The target is the sulfur carrier protein ThiS from Betaproteobacteria.

Target sequence: MITIELDDQPLELPAVLTLDALLDRQGVAPETVATAVDGVFVARSARANCQLADGARVTLFQPIVGG

Starting binder sequence: SEKQRRKIREMFELIERAFRKLDRLVRKFRNGTFTREDLKEYKKGMERIEKLLFLIQSSNPDPETVKRIIKYFFALDEFHDLYDEMVEWVEENQ

This is the structural model for those sequences.
Amino acid sequence: MITIELDDQPLELPAVLTLDALLDRQGVAPETVATAVDGVFVARSARANCQLADGARVTLFQPIVGG
Amino acid sequence: SEKQRRKIREMFELIERAFRKLDRLVRKFRNGTFTREDLKEYKKGMERIEKLLFLIQSSNPDPETVKRIIKYFFALDEFHDLYDEMVEWVEENQ
């Protein structure tokens, strides 16, 4: 069990996931967000190589949806 | 504060200049005059934009500034996609 923060909300994971796997698990389409981990931008093409260690802080940047 | 807003505007001006440079490098890539040195400059430009965007974000910016940051992060993703193509092209043609 590891714990990460997704947009300041704690999230427990059964194992270390890559960022693309996290987005898939959360039902987030990859092209709808920009992402950063621990304050470092992670391009869409690099997400599969970005492993989320215990305590990782993941930020999603989404356009504001009006409703 | 007014000083903080001025500093943020200056950082956005630097970001815009960096994007213009990336656009010029994209045009070189499209017309086949792109070199390994251009690839290095392209990567540096993307890194500079990223650093400036996170500096602005870390300043606790107002909502309109946050919207602008988000648009630039999406643009940066598009430049990263093209970078991957550029690397392959340079390795095959340089």

All structures and effects on binding described here are computed predictions, not laboratory measurements.

The first variant carries Leu76→Phe in the binder's third helix, where the leucine rests against the target's Phe41. The swap is expected to weaken binding greatly. No reliable complex emerges, perhaps because a rigid ring fits poorly in the leucine's place. The starting design remains the incumbent, the best so far.

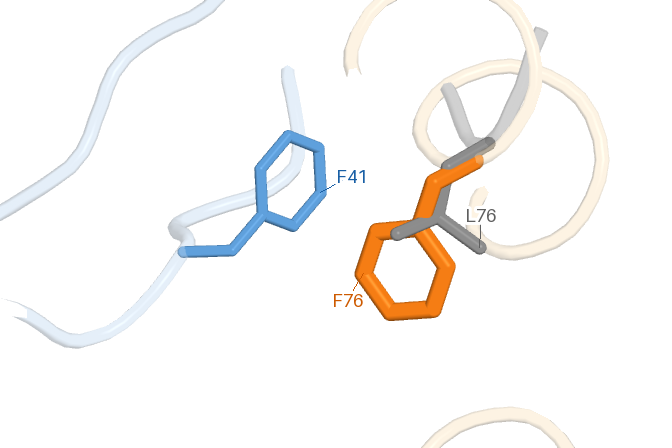
Leu76→Phe beside the target's Phe41, with the old side chain in gray, the new one in orange and the target in blue. In every panel, a dashed line is a polar contact in that particular model; some don't hold up in repeat predictions, and the text doesn't count them.

Lys67→Arg, in the same helix, replaces a lysine that touches the target's Ile64. The predicted effect is that binding gets neither stronger nor weaker. Arginine keeps the charge but finds no lasting partner on the target, which suggests that the Ile64 contact matters little. The swap is not kept.

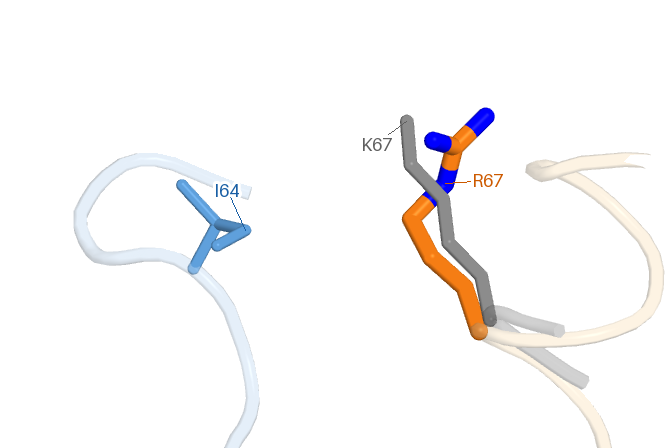
Lys67→Arg with the target's Ile64.

Phe54→Ile + Phe74→Arg removes two rings. Phe54, in the second helix, covers the target's Ala36, Gly39, Val40 and Phe41, while Phe74, in the third, meets Thr32, Val33 and Pro63. Predicted association is strongly disfavored relative to the incumbent, and the binder has no well-defined placement. A branched side chain at 54 or a charge on the largely nonpolar patch at 74 could be responsible. Both are discarded.

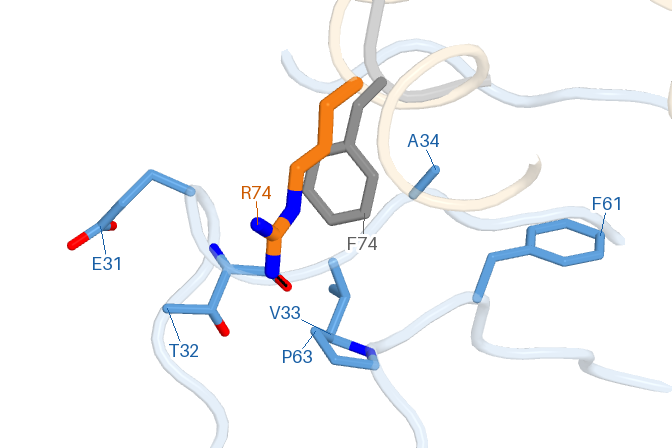
Phe74→Arg among the target's Glu31, Thr32, Val33, Ala34, Phe61 and Pro63.

Gln57→Tyr changes a second-helix residue lying against Phe61, on a strand of the target. In the model, it yields a tighter binder. Tyrosine keeps that contact, and the binder's Phe54 now reaches Phe61 as well. An aromatic ring probably covers this greasy side chain better than a polar amide does. The variant becomes the incumbent.

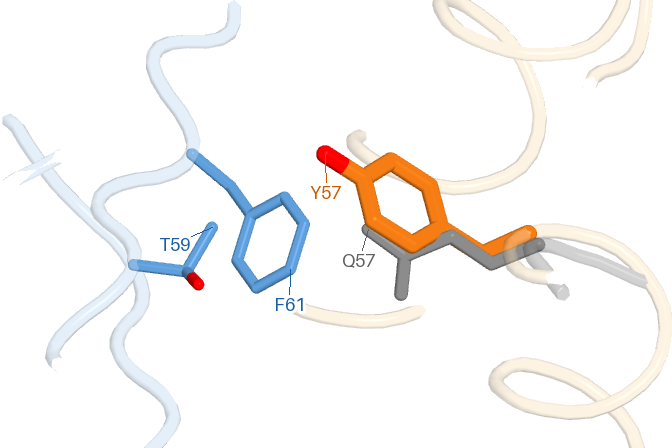
Gln57→Tyr with the target's Thr59 and Phe61.

Glu50→Leu, also in the second helix, replaces a glutamate that leans on the target's Phe41 and hydrogen-bonds to its backbone. The computed binding call is a large loss, with no dependable bound arrangement. Leucine offers nonpolar surface, but may lack the reach and polar tip suited to this backbone edge. Glu50 stays.

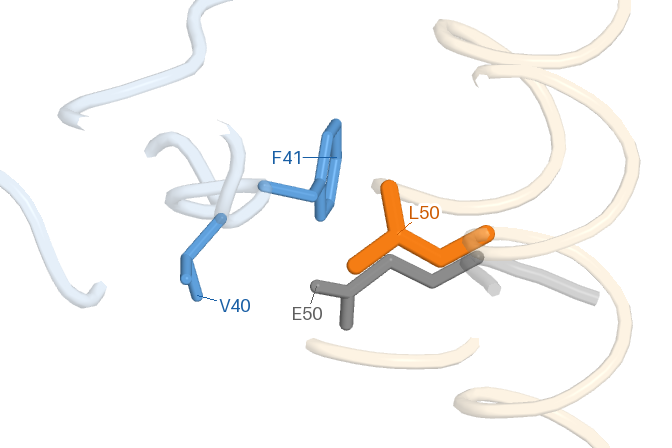
Glu50→Leu beside the target's Val40 and Phe41.

Phe73→Leu + Asp84→Glu alters the third helix. Phe73 sits against the target's Ala34, Phe41 and Phe61, and Asp84 hydrogen-bonds to its Ser45. The pair is expected to improve binding greatly. Leu73 keeps the ring's partners, while Glu84 only grazes Ser45. The binder's Asp77 gains a salt bridge to the target's Arg47, while its Phe54 and His80 lose touch with the target's Gly39 and Phe41, respectively. The smaller leucine may let the helix seat better, but neither swap can be credited alone. Both join Tyr57 in the new incumbent.

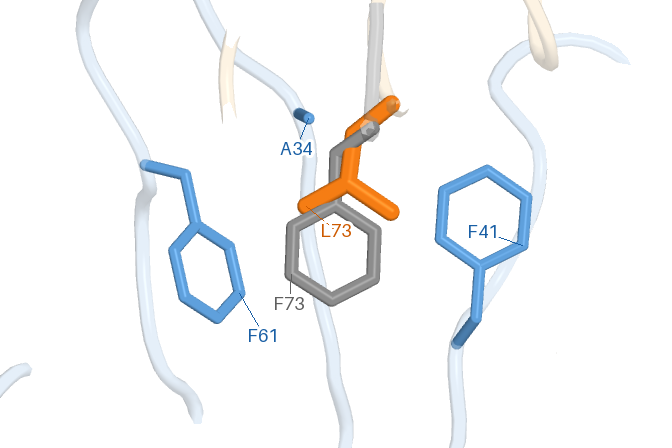
Phe73→Leu with the target's Ala34, Phe41 and Phe61.

Leu76→Asn puts an amide in place of the leucine touching the target's Phe41. The predicted effect is much weaker binding. Asparagine makes no consistent contact, and the bridge from the binder's Asp77 to the target's Arg47 disappears. A short polar group is presumably a poor cover for an aromatic ring. Leu76 is retained.

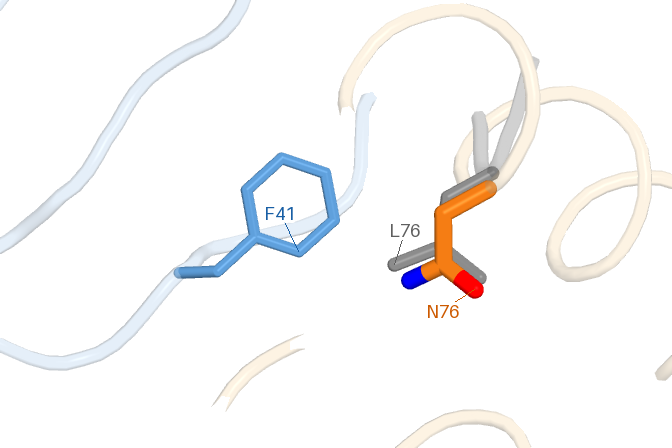
Leu76→Asn beside the target's Phe41.

Leu73→Ile exchanges isomers at the position facing the target's Ala34, Phe41 and Phe61. For this binder, modelled association is heavily disfavored relative to the incumbent. The complex is too uncertain to read contacts from. Isoleucine is just as hydrophobic but branches next to the backbone, so shape is the probable cause. The incumbent stands.

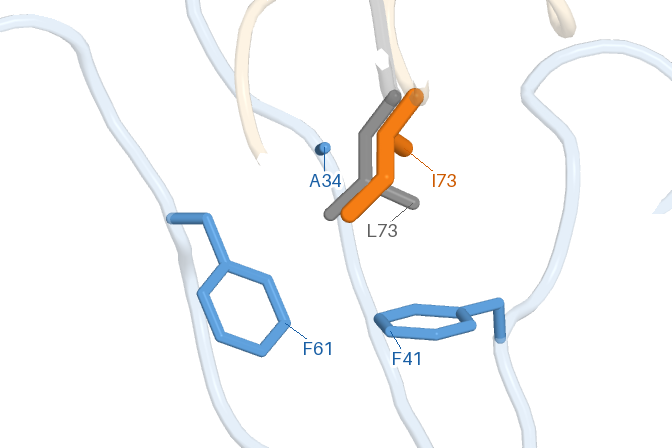
Leu73→Ile among the target's Ala34, Phe41 and Phe61.

Glu78→Pro + Asp81→Glu changes two third-helix acids that both form salt bridges with the target's Arg44. Together they are predicted to yield a far looser binder, without a trustworthy docking position. Proline removes a charge and tends to break helices, making it the natural suspect, though the longer acid at 81 may contribute. Neither is adopted.

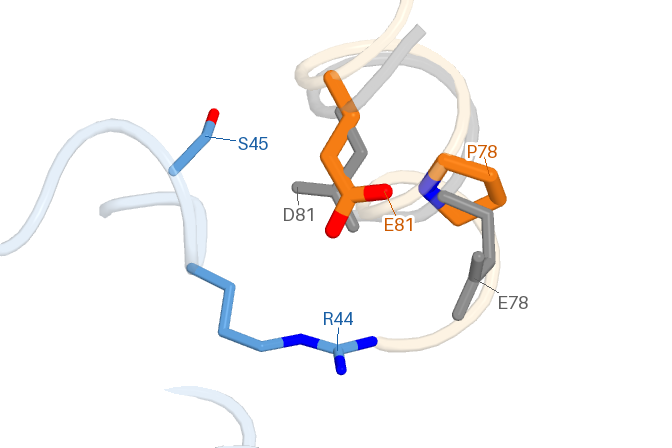
Glu78→Pro + Asp81→Glu with the target's Arg44 and Ser45.

Glu50→Asp shortens an acid that, in this incumbent, lies along the target's Phe41 without the earlier hydrogen bond. The predicted call is a large loss. Aspartate scarcely reaches the ring. The binder's Leu76 also leaves Phe41, and its Phe54 leaves the target's Ala36 and Phe61. Charge alone seems insufficient: taken with the leucine result, this suggests a need for glutamate's length and flexibility. Glu50 is kept.

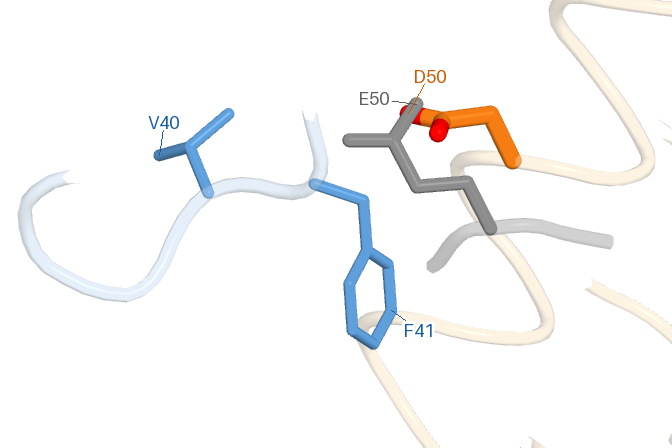
Glu50→Asp beside the target's Val40 and Phe41.

Phe54→Asn replaces a ring that now spans the target's Ala36, Phe41 and Phe61. It is expected to weaken binding sharply. Asparagine touches Val40 and hydrogen-bonds to the backbone of Phe41, and the binder's Tyr57 and Ile69 also meet Phe41. However, the binder's Glu50, Ile70 and Leu73 lose the target's Phe41, Gln62 and Phe61, respectively. The new hydrogen bond apparently cannot repay the disturbed nonpolar packing, and the variant is set aside.

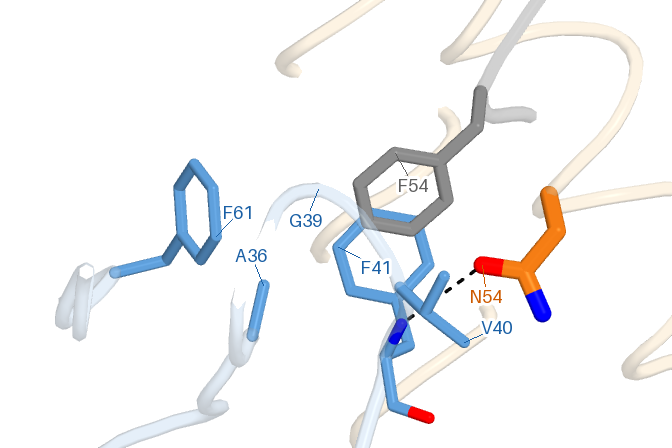
Phe54→Asn with the target's Ala36, Gly39, Val40, Phe41 and Phe61.

Leu76→Phe returns, now on the incumbent carrying Tyr57, Leu73 and Glu84, where the leucine still touches the target's Phe41. The computed effect is that binding gets much weaker. This time the ring does settle on Phe41, the binder's His80 joins it, and its Glu50 regains the backbone hydrogen bond, but its Asp77 loses the target's Arg47. The extra bulk may shift the helix, although the contacts hardly explain so large a drop. Leucine stays.

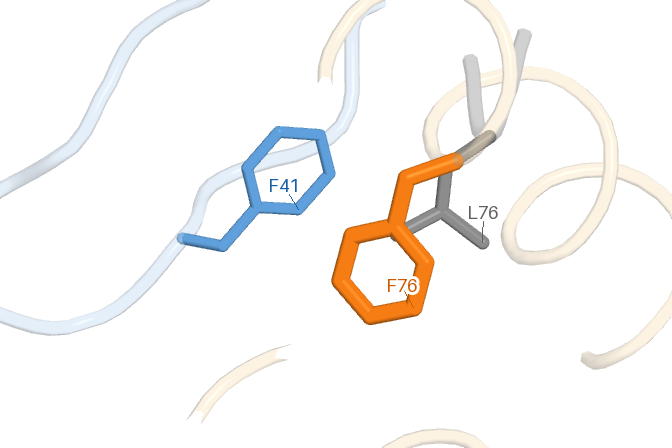
Leu76→Phe with the target's Phe41.

Tyr57→Gln restores the original residue where tyrosine lies on the target's Phe61. Computed association is disfavored relative to the incumbent. Glutamine only brushes Phe61, and the binder's Phe54 trades that ring for the target's Gly39. This mirrors the forward swap and supports the idea that tyrosine helps enclose Phe61. Tyr57 is carried on.

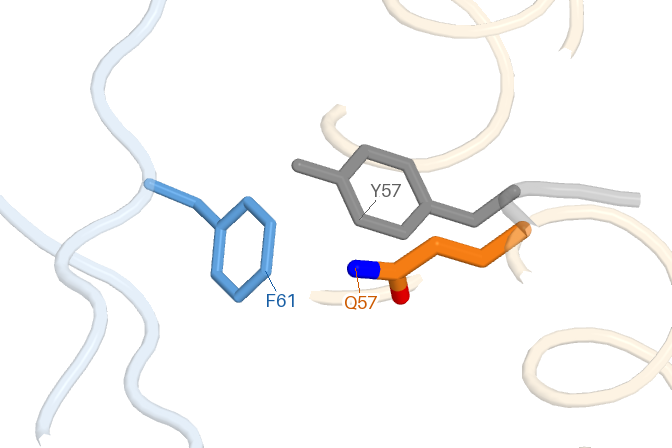
Tyr57→Gln beside the target's Phe61.

Asp77→Glu lengthens a third-helix acid that rests on the target's Arg44, hydrogen-bonds to its backbone and pairs with Arg47. The swap yields a much looser binder in the prediction. Yet glutamate keeps those interactions, adds a salt bridge to Arg44 and touches Phe41 and Ala43, while the binder's His80 also reaches Phe41. The contacts do not explain the loss, though the longer chain might be strained. Asp77 remains.

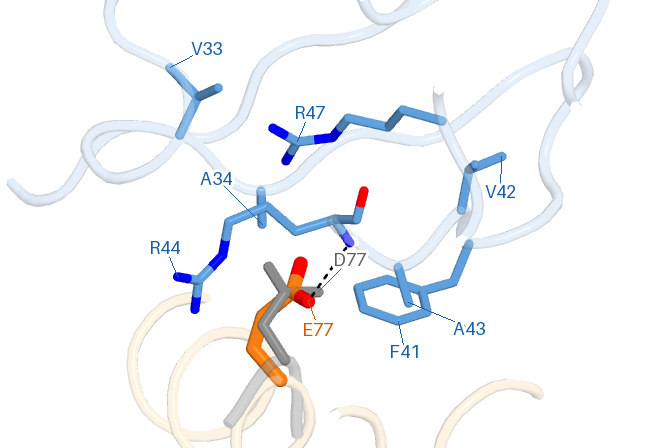
Asp77→Glu among the target's Val33, Ala34, Phe41, Val42, Ala43, Arg44 and Arg47.

Ile70→Phe + Asp77→Ile changes the third-helix isoleucine lying on the target's Phe61, Gln62 and Pro63, along with the aspartate that engages its Arg44 and Arg47. The modelled call is a large loss, and no convincing complex forms. Isoleucine can make neither the side-chain hydrogen bond nor the salt bridge, and a ring at 70 may crowd the target, but the two effects cannot be separated. Both are dropped.

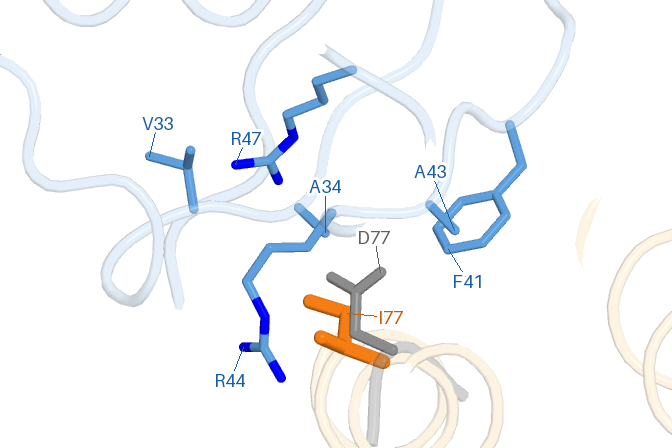
Asp77→Ile, laid onto the incumbent's pose, with the target's Val33, Ala34, Phe41, Ala43, Arg44 and Arg47.

Phe54→Met substitutes for the ring that contacts the target's Ala36, Phe41 and Phe61. It is expected to improve binding. Methionine holds on to both phenylalanines and touches Gly39 instead of Ala36. Long and nonpolar, unlike asparagine, and more pliable than phenylalanine, it plausibly molds itself better to this surface. The variant takes over as incumbent.

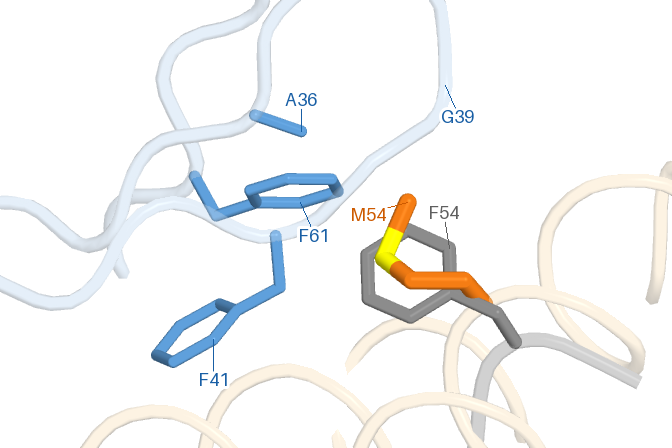
Phe54→Met with the target's Ala36, Gly39, Phe41 and Phe61.

Leu73→Gln places a polar group where leucine meets the target's Ala34, Phe41 and Phe61. The predicted effect is far weaker binding, with the binder's position left unresolved. Burying an amide here would probably strip away its water without supplying hydrogen-bond partners. Leu73 is preserved.

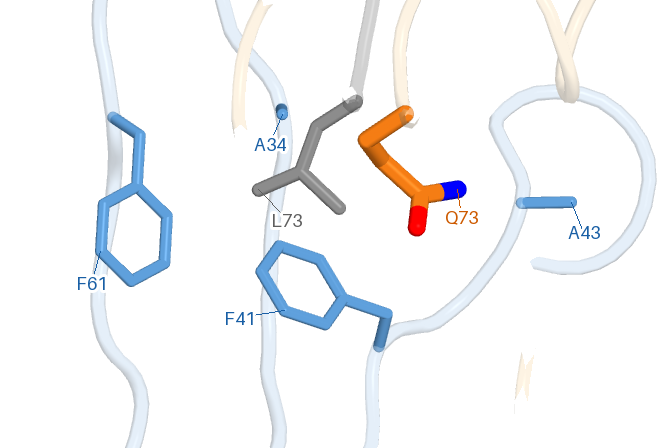
Leu73→Gln among the target's Ala34, Phe41, Ala43 and Phe61.

Glu50→Leu + Ile70→Val alters the glutamate against the target's Phe41 and the isoleucine against its Phe61, Gln62 and Pro63. Predicted association is strongly disfavored relative to the incumbent, and no reliable structure results. Glu50→Leu alone produced a similar outcome on an earlier incumbent and may suffice here, so the effect of the smaller valine remains unknown. Neither swap is kept.

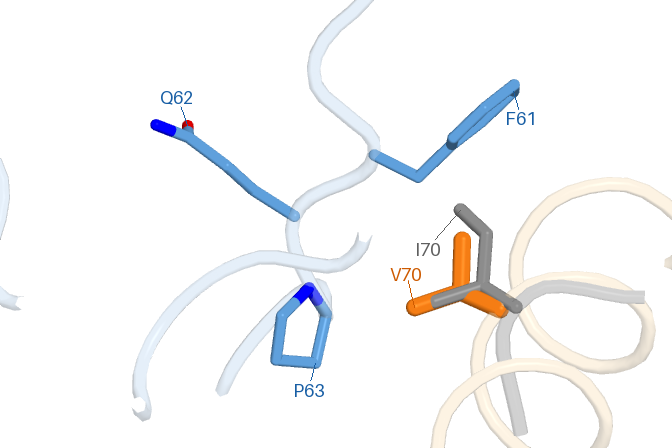
Ile70→Val with the target's Phe61, Gln62 and Pro63.

The best design overall carries Phe54→Met + Gln57→Tyr + Phe73→Leu + Asp84→Glu. It is predicted to bind far better than the starting design, and its interface is modelled with confidence.

Final binder sequence: SEKQRRKIREMFELIERAFRKLDRLVRKFRNGTFTREDLKEYKKGMERIEKLLMLIYSSNPDPETVKRIIKYLFALDEFHDLYEEMVEWVEENQ

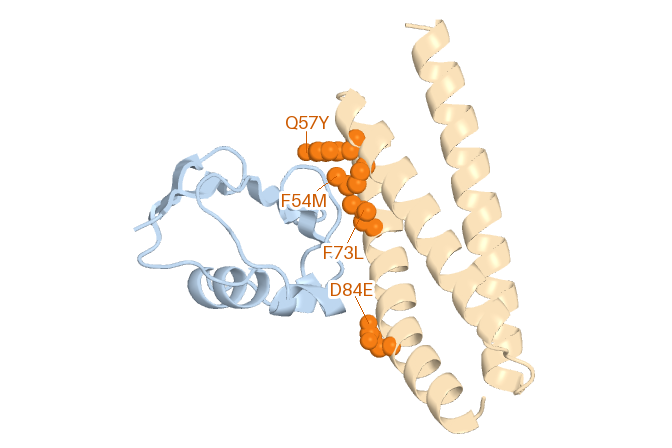
The whole final complex, with the target in pale blue, the binder in pale orange and the side chains that differ from the start as orange spheres.

The predictions favor a binder that covers the target's Phe41 and Phe61 with nonpolar side chains of well-matched shape. Flexible methionine at binder position 54 and leucine at 73 each touch both rings. Tyrosine at 57 adds cover for Phe61, while leucine at 76 and a full-length glutamate at 50 lie against Phe41. The binder's Ile70 and Phe74 extend this patch toward the target's Pro63, although neither is varied alone.

Beside that patch, the favored design presents acids to the target's Arg44. The binder's short Asp77 hydrogen-bonds to its backbone, Glu78 and Asp81 form salt bridges with its side chain, and His80 rests on the target's neighboring Ala43. Binder positions 67 and 84 make no steady contact in the final complex.

The predictions disfavor polar amides at binder positions 54, 57, 73 and 76, isoleucine at 73, an aromatic ring at 76, leucine or aspartate at 50, and glutamate at 77. Proline at 78 and arginine at 74 are also suspect, though each appears only alongside another swap. Against this target, precise length and branching seem to matter as much as chemical class, and added contacts do not guarantee better predicted binding.